Mutational analysis of a nanobody designed against a CENP-V/GFA domain-containing protein

The target was a CENP-V/GFA domain-containing protein from Alphaproteobacteria.

Target sequence: MGEGDSSRLKGRCLCGAVAFAIGGPRATPVACHCTMCRRQSGHYWVSTNVAEADLSIEGSDRLVWYRSSDIAERGFCGTCGSALFWRRPGSGRVAVAMGSLETPTGLTIGRHIFIAEKGDYYAIEDGAELYAGDD

Starting nanobody (numbered sequentially, like the target): QVQLVESGGGLVQAGGSLRLSCAASGFTSSRIHTHWYRQAPGKEREWVAAITSRSGLTHYADSVKGRFTISRDNAKNTVYLQMNSLKPEDTAVYYCNVEQPGYGHYSEFYWGQGTQVTVSS

Predicted starting complex, target first:
């Protein structure tokens, strides 16, 4: 792949021990306000979604996967704690933290989910679609 | 079953216009998001534009802003890409892509077969 491939976005955890790149098509970002996302990341957590084949990871030995429910694993850096990934095991898809990607990303939040569990300390004013639960 | 049918591609002179269509059926959720991607020979597929199914919010790649317009006809379950002021660098196979959000951060992606757009100088 040649220099300047603009289809790839790079990202990393805070300490740099886990670095990654995404290619290919990516979902319109979703902001999840559920209690699990807020507890893990320290606020609502925003992700895009890509095929697992389009995610490349360096430092995967530092990446820890926590099974947070029957259907979800959450990937984070075992050194610095950055919440990087969310996936349904076996699906072939992975969600990637928008906050860990280098800017500009070219992506904008399209929807907010689980706003019934939203924290009281902030407002949502970006004009994106709002859902009390998952939809 | 999910089906995406693109149409409207063809040969056009620089400065001309084309309208691409993506007819979608078989989806189980009303909150699908439709994207157009394009792929020129020897290049990676690049994102062009998106429209959300519920609010109709639109987004565009910088390279097409002001020239392309994405729109939706809900009665026909069809998304359009109106391409104006076409340039030779717009030559590509254009793909319709539908993302169907699932639980939480999960999404599924579906693809059409593509339609060729060729812009001659």
């Amino acid at each position: 792949m040649g220099e300047g491939d603009s289809s790839r976005l790079k990202g990393r955890c805070l300490c740099g021990a886990v670095a990654f790149a995404i290619g290919g098509p990516r979902a319109t970002p979703v902001a999840c306000h559920c209690t699990m996302c807020r507890r893990q990341s320290g606020h609502y957590w925003v992700s895009t979604n890509v095929a697992e084949a389009d995610l490349s990871i360096e430092g995967s030995d530092r990446l820890v996967w926590y099974r947070s429910s029957d259907i979800a694993e959450r990937g984070f850096c075992g050194t610095c704690g950055s919440a990087l990934f969310w996936r349904r095991p076996g699906s072939g898809r992975v969600a990637v933290a928008m906050g860990s990607l280098e800017t500009p990303t070219g992506l904008t939040i399209g929807r907010h989910i689980f706003i019934a569990e939203k924290g009281d300390y902030y407002a949502i004013e970006d004009g994106a679609e709002l859902y009390a639960g998952d939809d | 079953q999910v089906q995406l049918v693109e149409s409207g591609g063809g040969l056009v002179q620089a400065g001309g216009s084309l309208r691409l269509s993506c007819a979608a059926s078989g989806f189980t959720s009303s909150r699908i998001h439709t994207h157009w991607y394009r792929q020129a020979p020897g290049k990676e597929r690049e994102w062009v534009a998106a429209i959300t199914s519920r609010s109709g919010l639109t987004h565009y790649a910088d390279s097409v802003k002001g020239r392309f317009t994405i729109s939706r006809d809900n009665a026909k379950n069809t998304v359009y890409l109106q391409m104006n002021s076409l340039k030779p660098e717009d030559t590509a196979v254009y793909y319709c892509n539908v993302e169907q959000p699932g639980y939480g951060h999960y999404s599924e992606f579906y693809w059409g077969q593509g339609t060729q757009v060729t812009v001659s100088s």

All structures and binding effects described here were computed, and however reasonable they appear, none was measured.

The first mutant combined T52Y in the nanobody's CDR2 with S107D in CDR3. T52 had hydrogen-bonded to target E129, while S107 lay against target N49 and bonded through its backbone to target R93. Predicted binding was much weaker than for the starting design, which remained the running best. No reliable bound structure emerged. A bulky ring may have crowded E129, or a carboxylate may have been poorly accommodated beside N49.

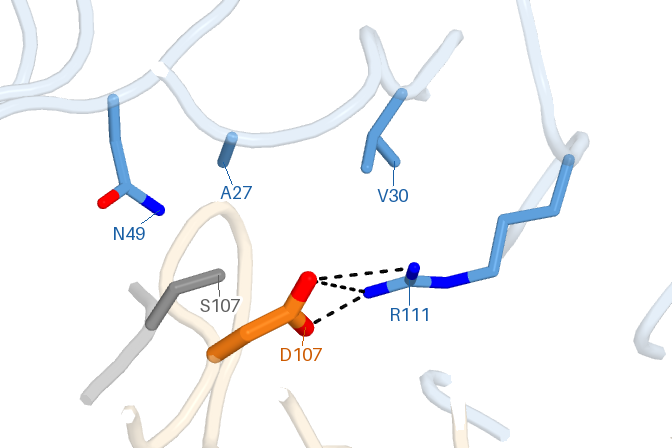
S107D with target A27, V30, N49 and R111, showing the old side chain in gray, the new one in orange and target residues in blue. These views use one predicted model apiece and draw its polar contacts as dashes; some don't hold up in repeat predictions, and the text doesn't count them.

The next mutant carried S55N, H105W and S107N. Besides S107, it altered CDR2 residue S55, hydrogen-bonded to target E129, and CDR3 residue H105. This histidine sat in a target pocket formed by V30, C32, C37, W45, S47, W86 and A95, with a hydrogen bond to S47 and another from its backbone to N49. Computed binding went down sharply, and the nanobody could not be placed with confidence. Tryptophan was plausibly too large for the pocket, although the other mutations may have contributed.

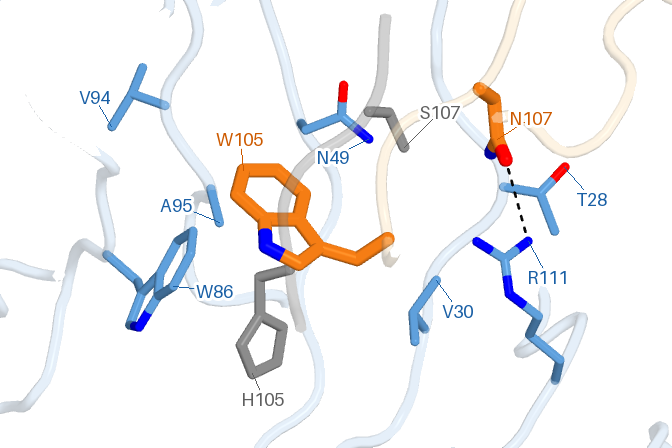
H105W and S107N near target V30, N49, W86 and A95.

H33Y and F109M were then introduced together. In CDR1, H33 had rested on target T28; in CDR3, F109 had covered target P25, R26, A27 and R93. Predicted affinity increased, and this mutant became the running best. Y33 only grazed target T28, G110, R111 and E129. M109 kept the contacts with P25 through A27 but left R93, and nanobody R54 lost its packing against target E129. Flexible methionine may suit this surface, but the contacts did not explain the gain.

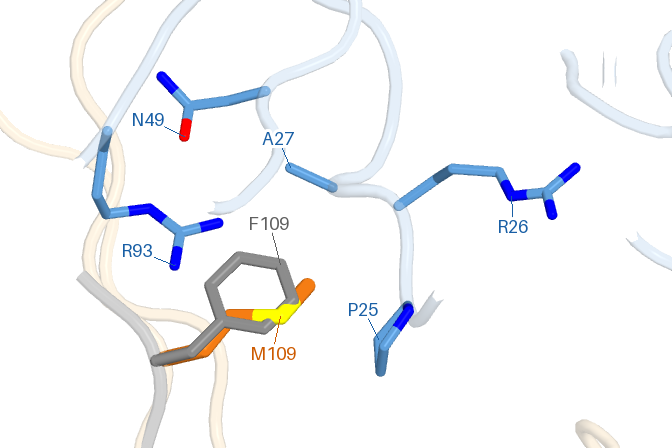
F109M with target P25, R26, A27, N49 and R93.

R54I and H105Y replaced a CDR2 arginine lying against target Y131 and the histidine in the pocket. The pair was predicted to destabilize the complex severely, and no dependable binding mode was found. Tyrosine is longer than histidine and probably could not reproduce its bond to target S47, while isoleucine lacks the reach of arginine.

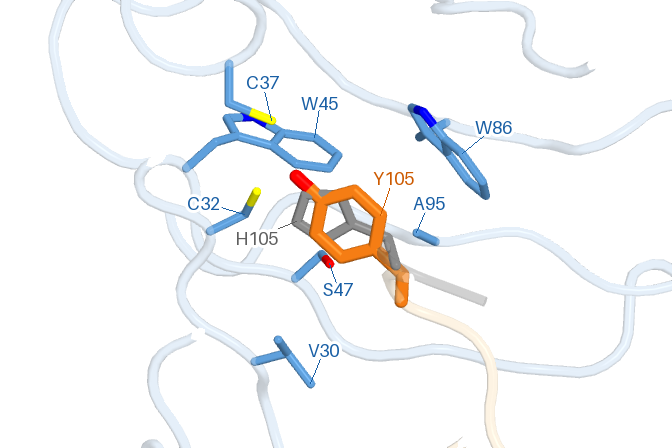
H105Y among target C32, C37, W45, S47 and W86.

Another mutant combined R54Q, G104H and H105W. Along with the Y131 contact and the pocket residue, it changed a CDR3 glycine that lightly brushed target V30, R111, I113 and D134. Predicted binding was greatly reduced, leaving the complex without a well-defined structure. Adjacent enlarged side chains may have kept the loop from seating, with tryptophan again a suspect.

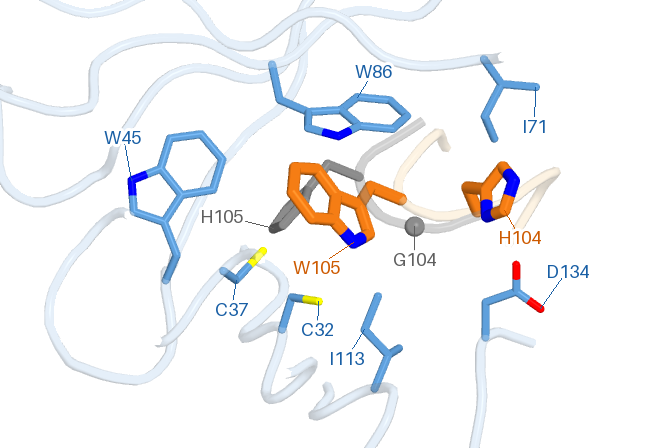
G104H and H105W near target W45, I71, W86, I113 and D134.

E99L and Y103F both lay in CDR3. E99 had packed against target A27 and T28 and hydrogen-bonded to the side chain and backbone of T28, whereas Y103 contacted target I71, F114 and D134. Predicted affinity decreased steeply, and no trustworthy complex was obtained. Leucine cannot form the glutamate's hydrogen bonds, which seemed a likelier cause than removal of the tyrosine hydroxyl.

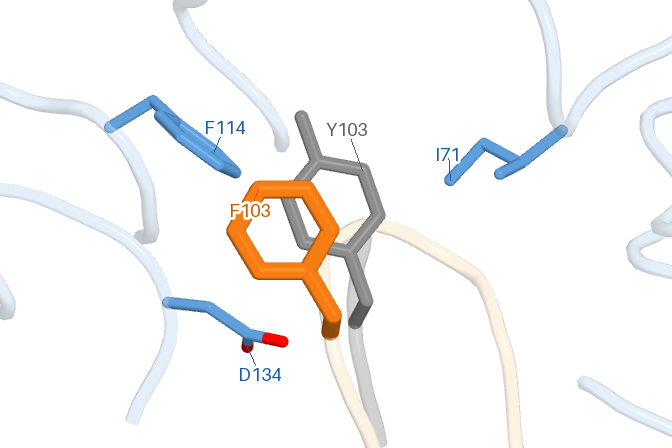
Y103F with target I71, F114 and D134.

T52I was next paired with H105Q. In the running best, T52 made only glancing contact with target E129, and H105 still occupied its pocket. Computed binding fell a long way, with the nanobody's position left uncertain. Glutamine can form hydrogen bonds, but it may have been a poor substitute for a flat ring among the target's tryptophans and cysteines.

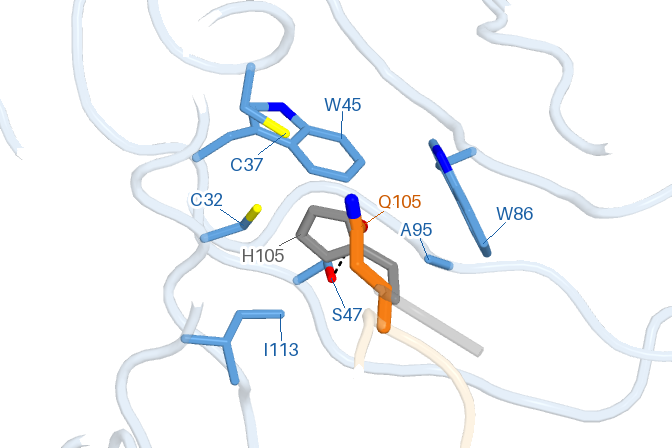
H105Q with target C32, C37, W45, S47, W86 and A95.

R31Y and H105D altered CDR1 and the pocket residue. R31 had lain against target Y131 and D135 and bonded to the backbone of D134, although it was also near the like-charged target R111. Predicted binding was far weaker, and no convincing arrangement was found. Burying aspartate in a largely nonpolar pocket would be costly, and tyrosine removed a positive charge from beside the target's acidic C-terminus.

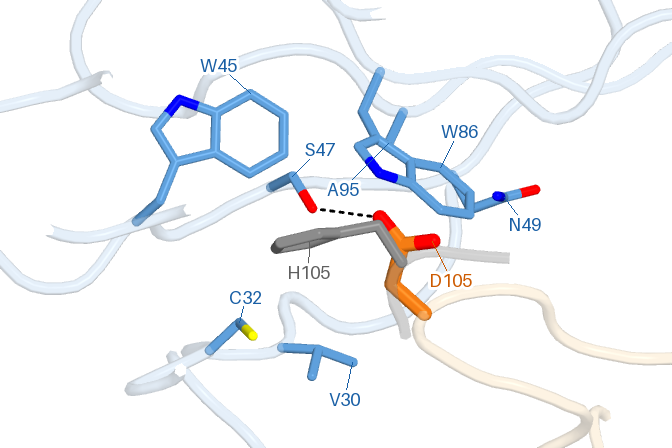
H105D with target V30, W45, S47, N49 and W86.

The following mutant carried H35N in CDR1 and L57R in CDR2. H35 had scarcely reached target T28, and L57 had no consistent partner. Predicted binding improved, so both mutations joined H33Y and F109M in the running best. N35 made only faint contact with target M1, as did R57 with target G127. Arginine may have complemented the acidic stretch around G127, but such sparse contacts offered no firm explanation.

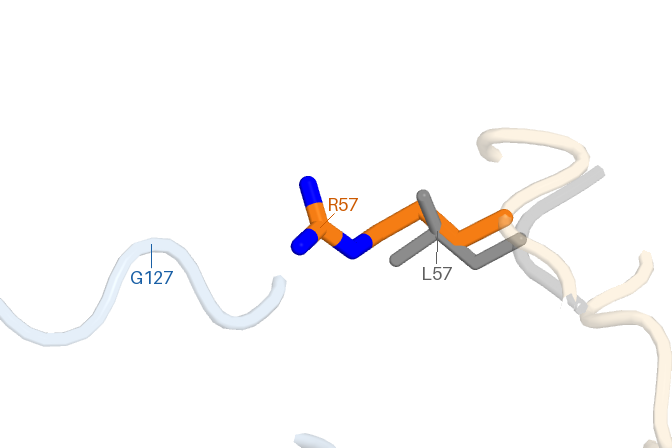
L57R beside target G127.

P101E and S107T changed CDR3 residues that rested on target R111 and N49, respectively. Computed binding went down, and the pair was not kept. E101 nevertheless formed a salt bridge with R111, and T107 added contact with target A27 while retaining the backbone bond to target R93. Nanobody Y33 also gained a hydrogen bond to the backbone of target G110, though M109 lost target R26. The loop rigidity supplied by proline may have been worth more than these additions.

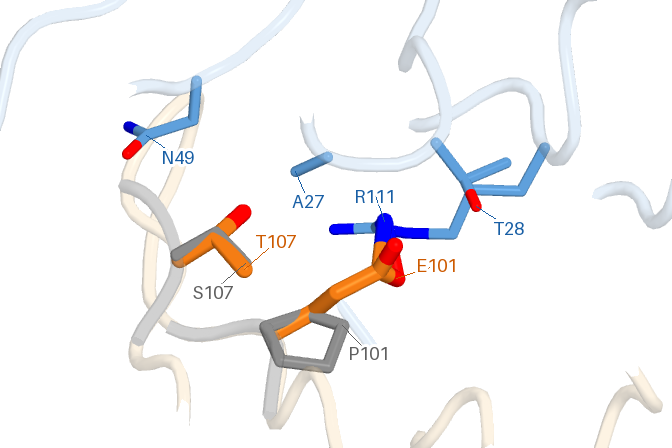
P101E and S107T with target A27, T28, N49 and R111.

T52Y, H105V and Y106W were tested together. T52 was at the fringe of target E129, H105 filled the pocket, and neighbouring Y106 lay across target W86, R88, S91 and R93. The combination was predicted to destabilize the complex greatly and gave no reliable structure. Valine would probably underfill the pocket and could not bond to target S47, while either new aromatic residue might have caused crowding.

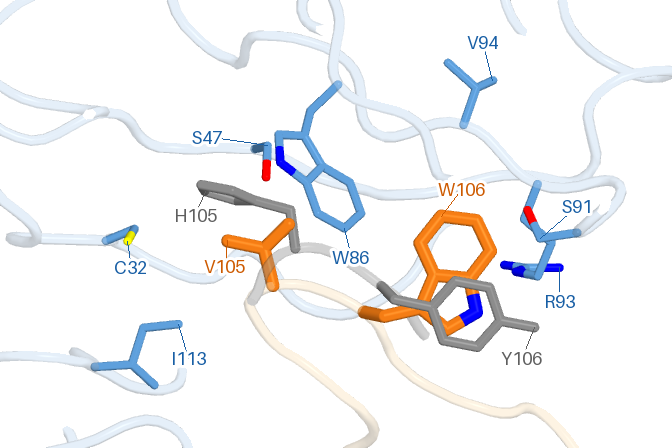
H105V and Y106W near target C32, S47, W86, S91 and R93.

R54Y and S107G replaced the arginine against target Y131 and the serine against target N49. Predicted affinity decreased markedly, and the bound orientation was unresolved. Glycine would remove side-chain packing and loosen the backbone that bonded to target R93. Tyrosine, like the earlier replacements for R54, also gave up a positive charge near the target's acidic residues.

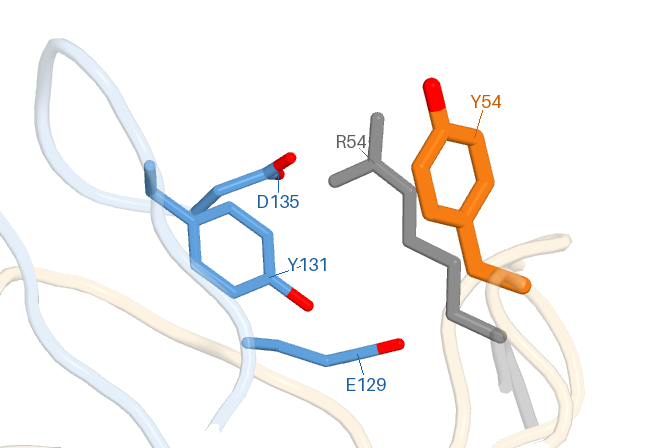
R54Y with target E129, Y131 and D135.

A further mutant combined T52S, G104R and S107I. T52 had hardly touched target E129, G104 bonded through its backbone to target D134, and S107 contacted target N49 and R93. Predicted binding was stronger, and all three mutations entered the running best. S52 hydrogen-bonded to E129, R104 added packing on target F114, and I107 extended to target A27, with the backbone bonds at 104 and 107 preserved. Nanobody M109 regained R93, whereas Y103 lost F114 and D134, and H105 no longer packed against target S47. Adding surface on either side of the histidine plausibly helped, although no mutation could be credited individually.

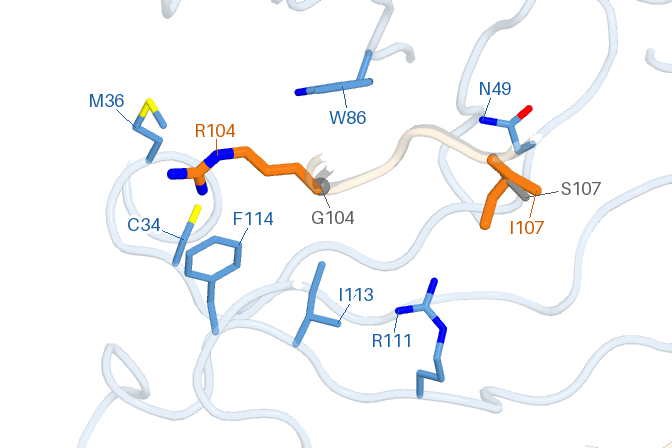
G104R and S107I near target N49, W86, R111, I113 and F114.

Y33W, G102N and Y106I followed. Y33 now packed against target T28 and R111, G102 skimmed target D134, and Y106 covered target W86, S91 and R93. Predicted binding was substantially reduced. W33 kept T28 but exchanged R111 for target M1 and G110, and N102 remained marginal. I106 touched target W86 and R88 but lost S91 and R93, while nanobody H105 lost target C37. Removing the broad ring at 106 may have unsettled the adjacent histidine.

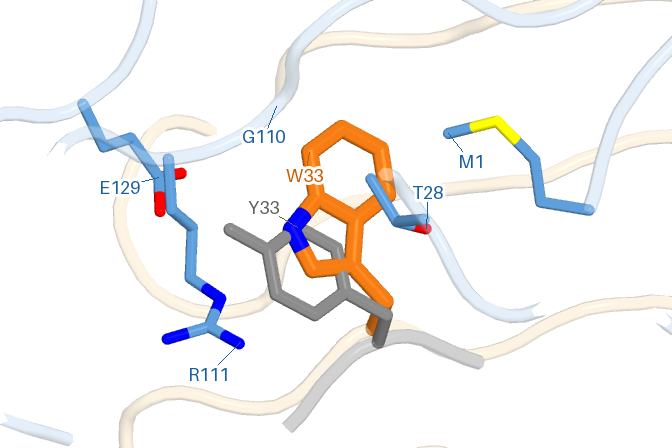
Y33W with target M1, T28, G110, R111 and E129.

R31Y was then combined with H105Y. R31 had contacted target Y131 and D135, bonding to the latter's backbone, and H105 retained its bond to target S47. Computed binding dropped sharply. Y31 kept only Y131. Y105 entered the pocket and even added packing with target V30 and S47, but traded the S47 hydrogen bond for one to the backbone of target W45. Filling the pocket was apparently not enough to offset the altered bonding, the loss of D135, or both.

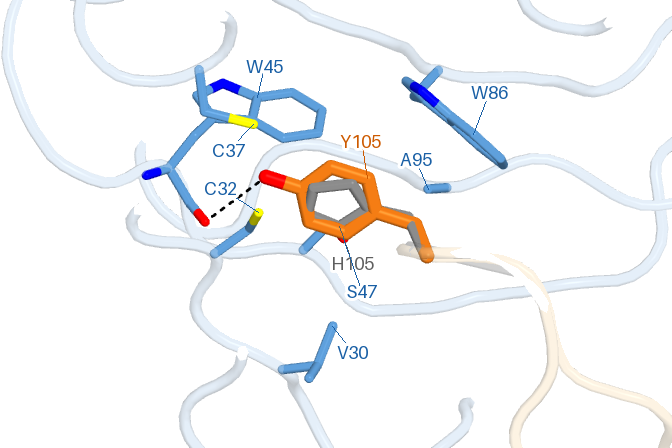
H105Y with target V30, C32, C37, W45, S47 and W86.

Y33V and E99M changed two residues that met target T28: Y33, which also reached target R111, and the hydrogen-bonding E99. Predicted affinity was much lower, and no credible complex emerged. Methionine, like leucine before it, could not replace the carboxylate's bonds to T28, and valine was probably too short to span T28 and R111.

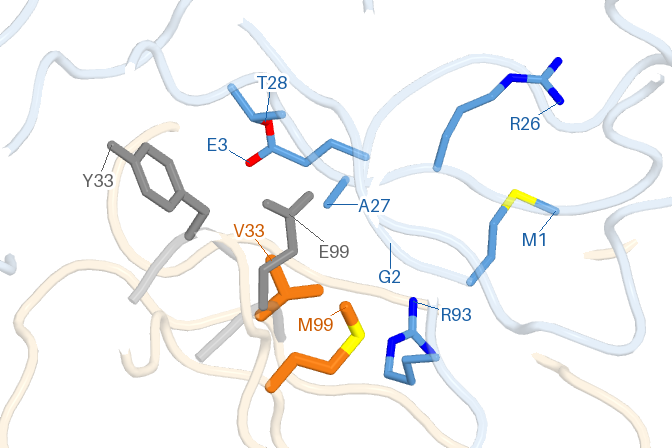
Y33V and E99M near target R26, A27, T28 and R93.

The best design overall therefore carried H33Y, H35N, T52S, L57R, G104R, S107I and F109M. Its predicted binding was far stronger than that of the starting nanobody, and its interface was modelled with confidence.

Final sequence: QVQLVESGGGLVQAGGSLRLSCAASGFTSSRIYTNWYRQAPGKEREWVAAISSRSGRTHYADSVKGRFTISRDNAKNTVYLQMNSLKPEDTAVYYCNVEQPGYRHYIEMYWGQGTQVTVSS

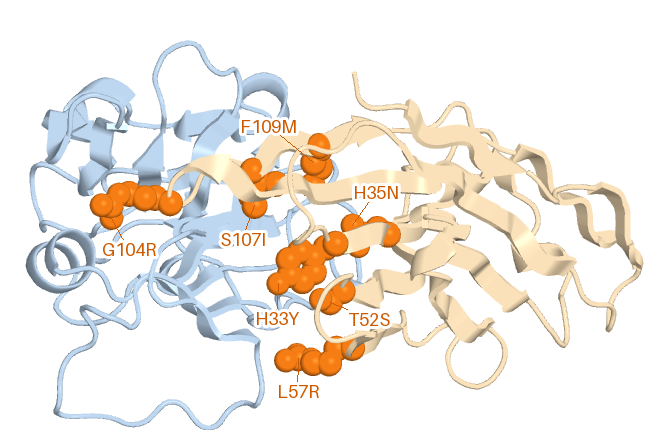
The final complex, with the target in pale blue, the nanobody in pale orange and the side chains that differ from the start as orange spheres.

Because mutations were always made in groups, the preferences at individual positions remained inferences. The predictions favored an interface centred on CDR3, with H105 supplying a compact ring that fitted between target C32, C37, W45, W86 and A95 and hydrogen-bonded to S47. Nanobody E99 provided a carboxylate for target T28, Y106 an aromatic face for target W86, S91 and R93, and P101 a rigid contact with target R111. Around these, the favored residues were a long arginine at 104 against target F114, nonpolar isoleucine and methionine at 107 and 109 near target A27, and tyrosine at 33 across target T28 and R111.

Along the target's acidic C-terminal segment, the predictions favored small hydroxyl side chains at nanobody positions 52 and 55 for E129, and arginines at 31 and 54 near Y131. They argued against replacing H105, making position 99 nonpolar, enlarging position 52, removing those arginines, or placing aspartate, asparagine or glycine at 107.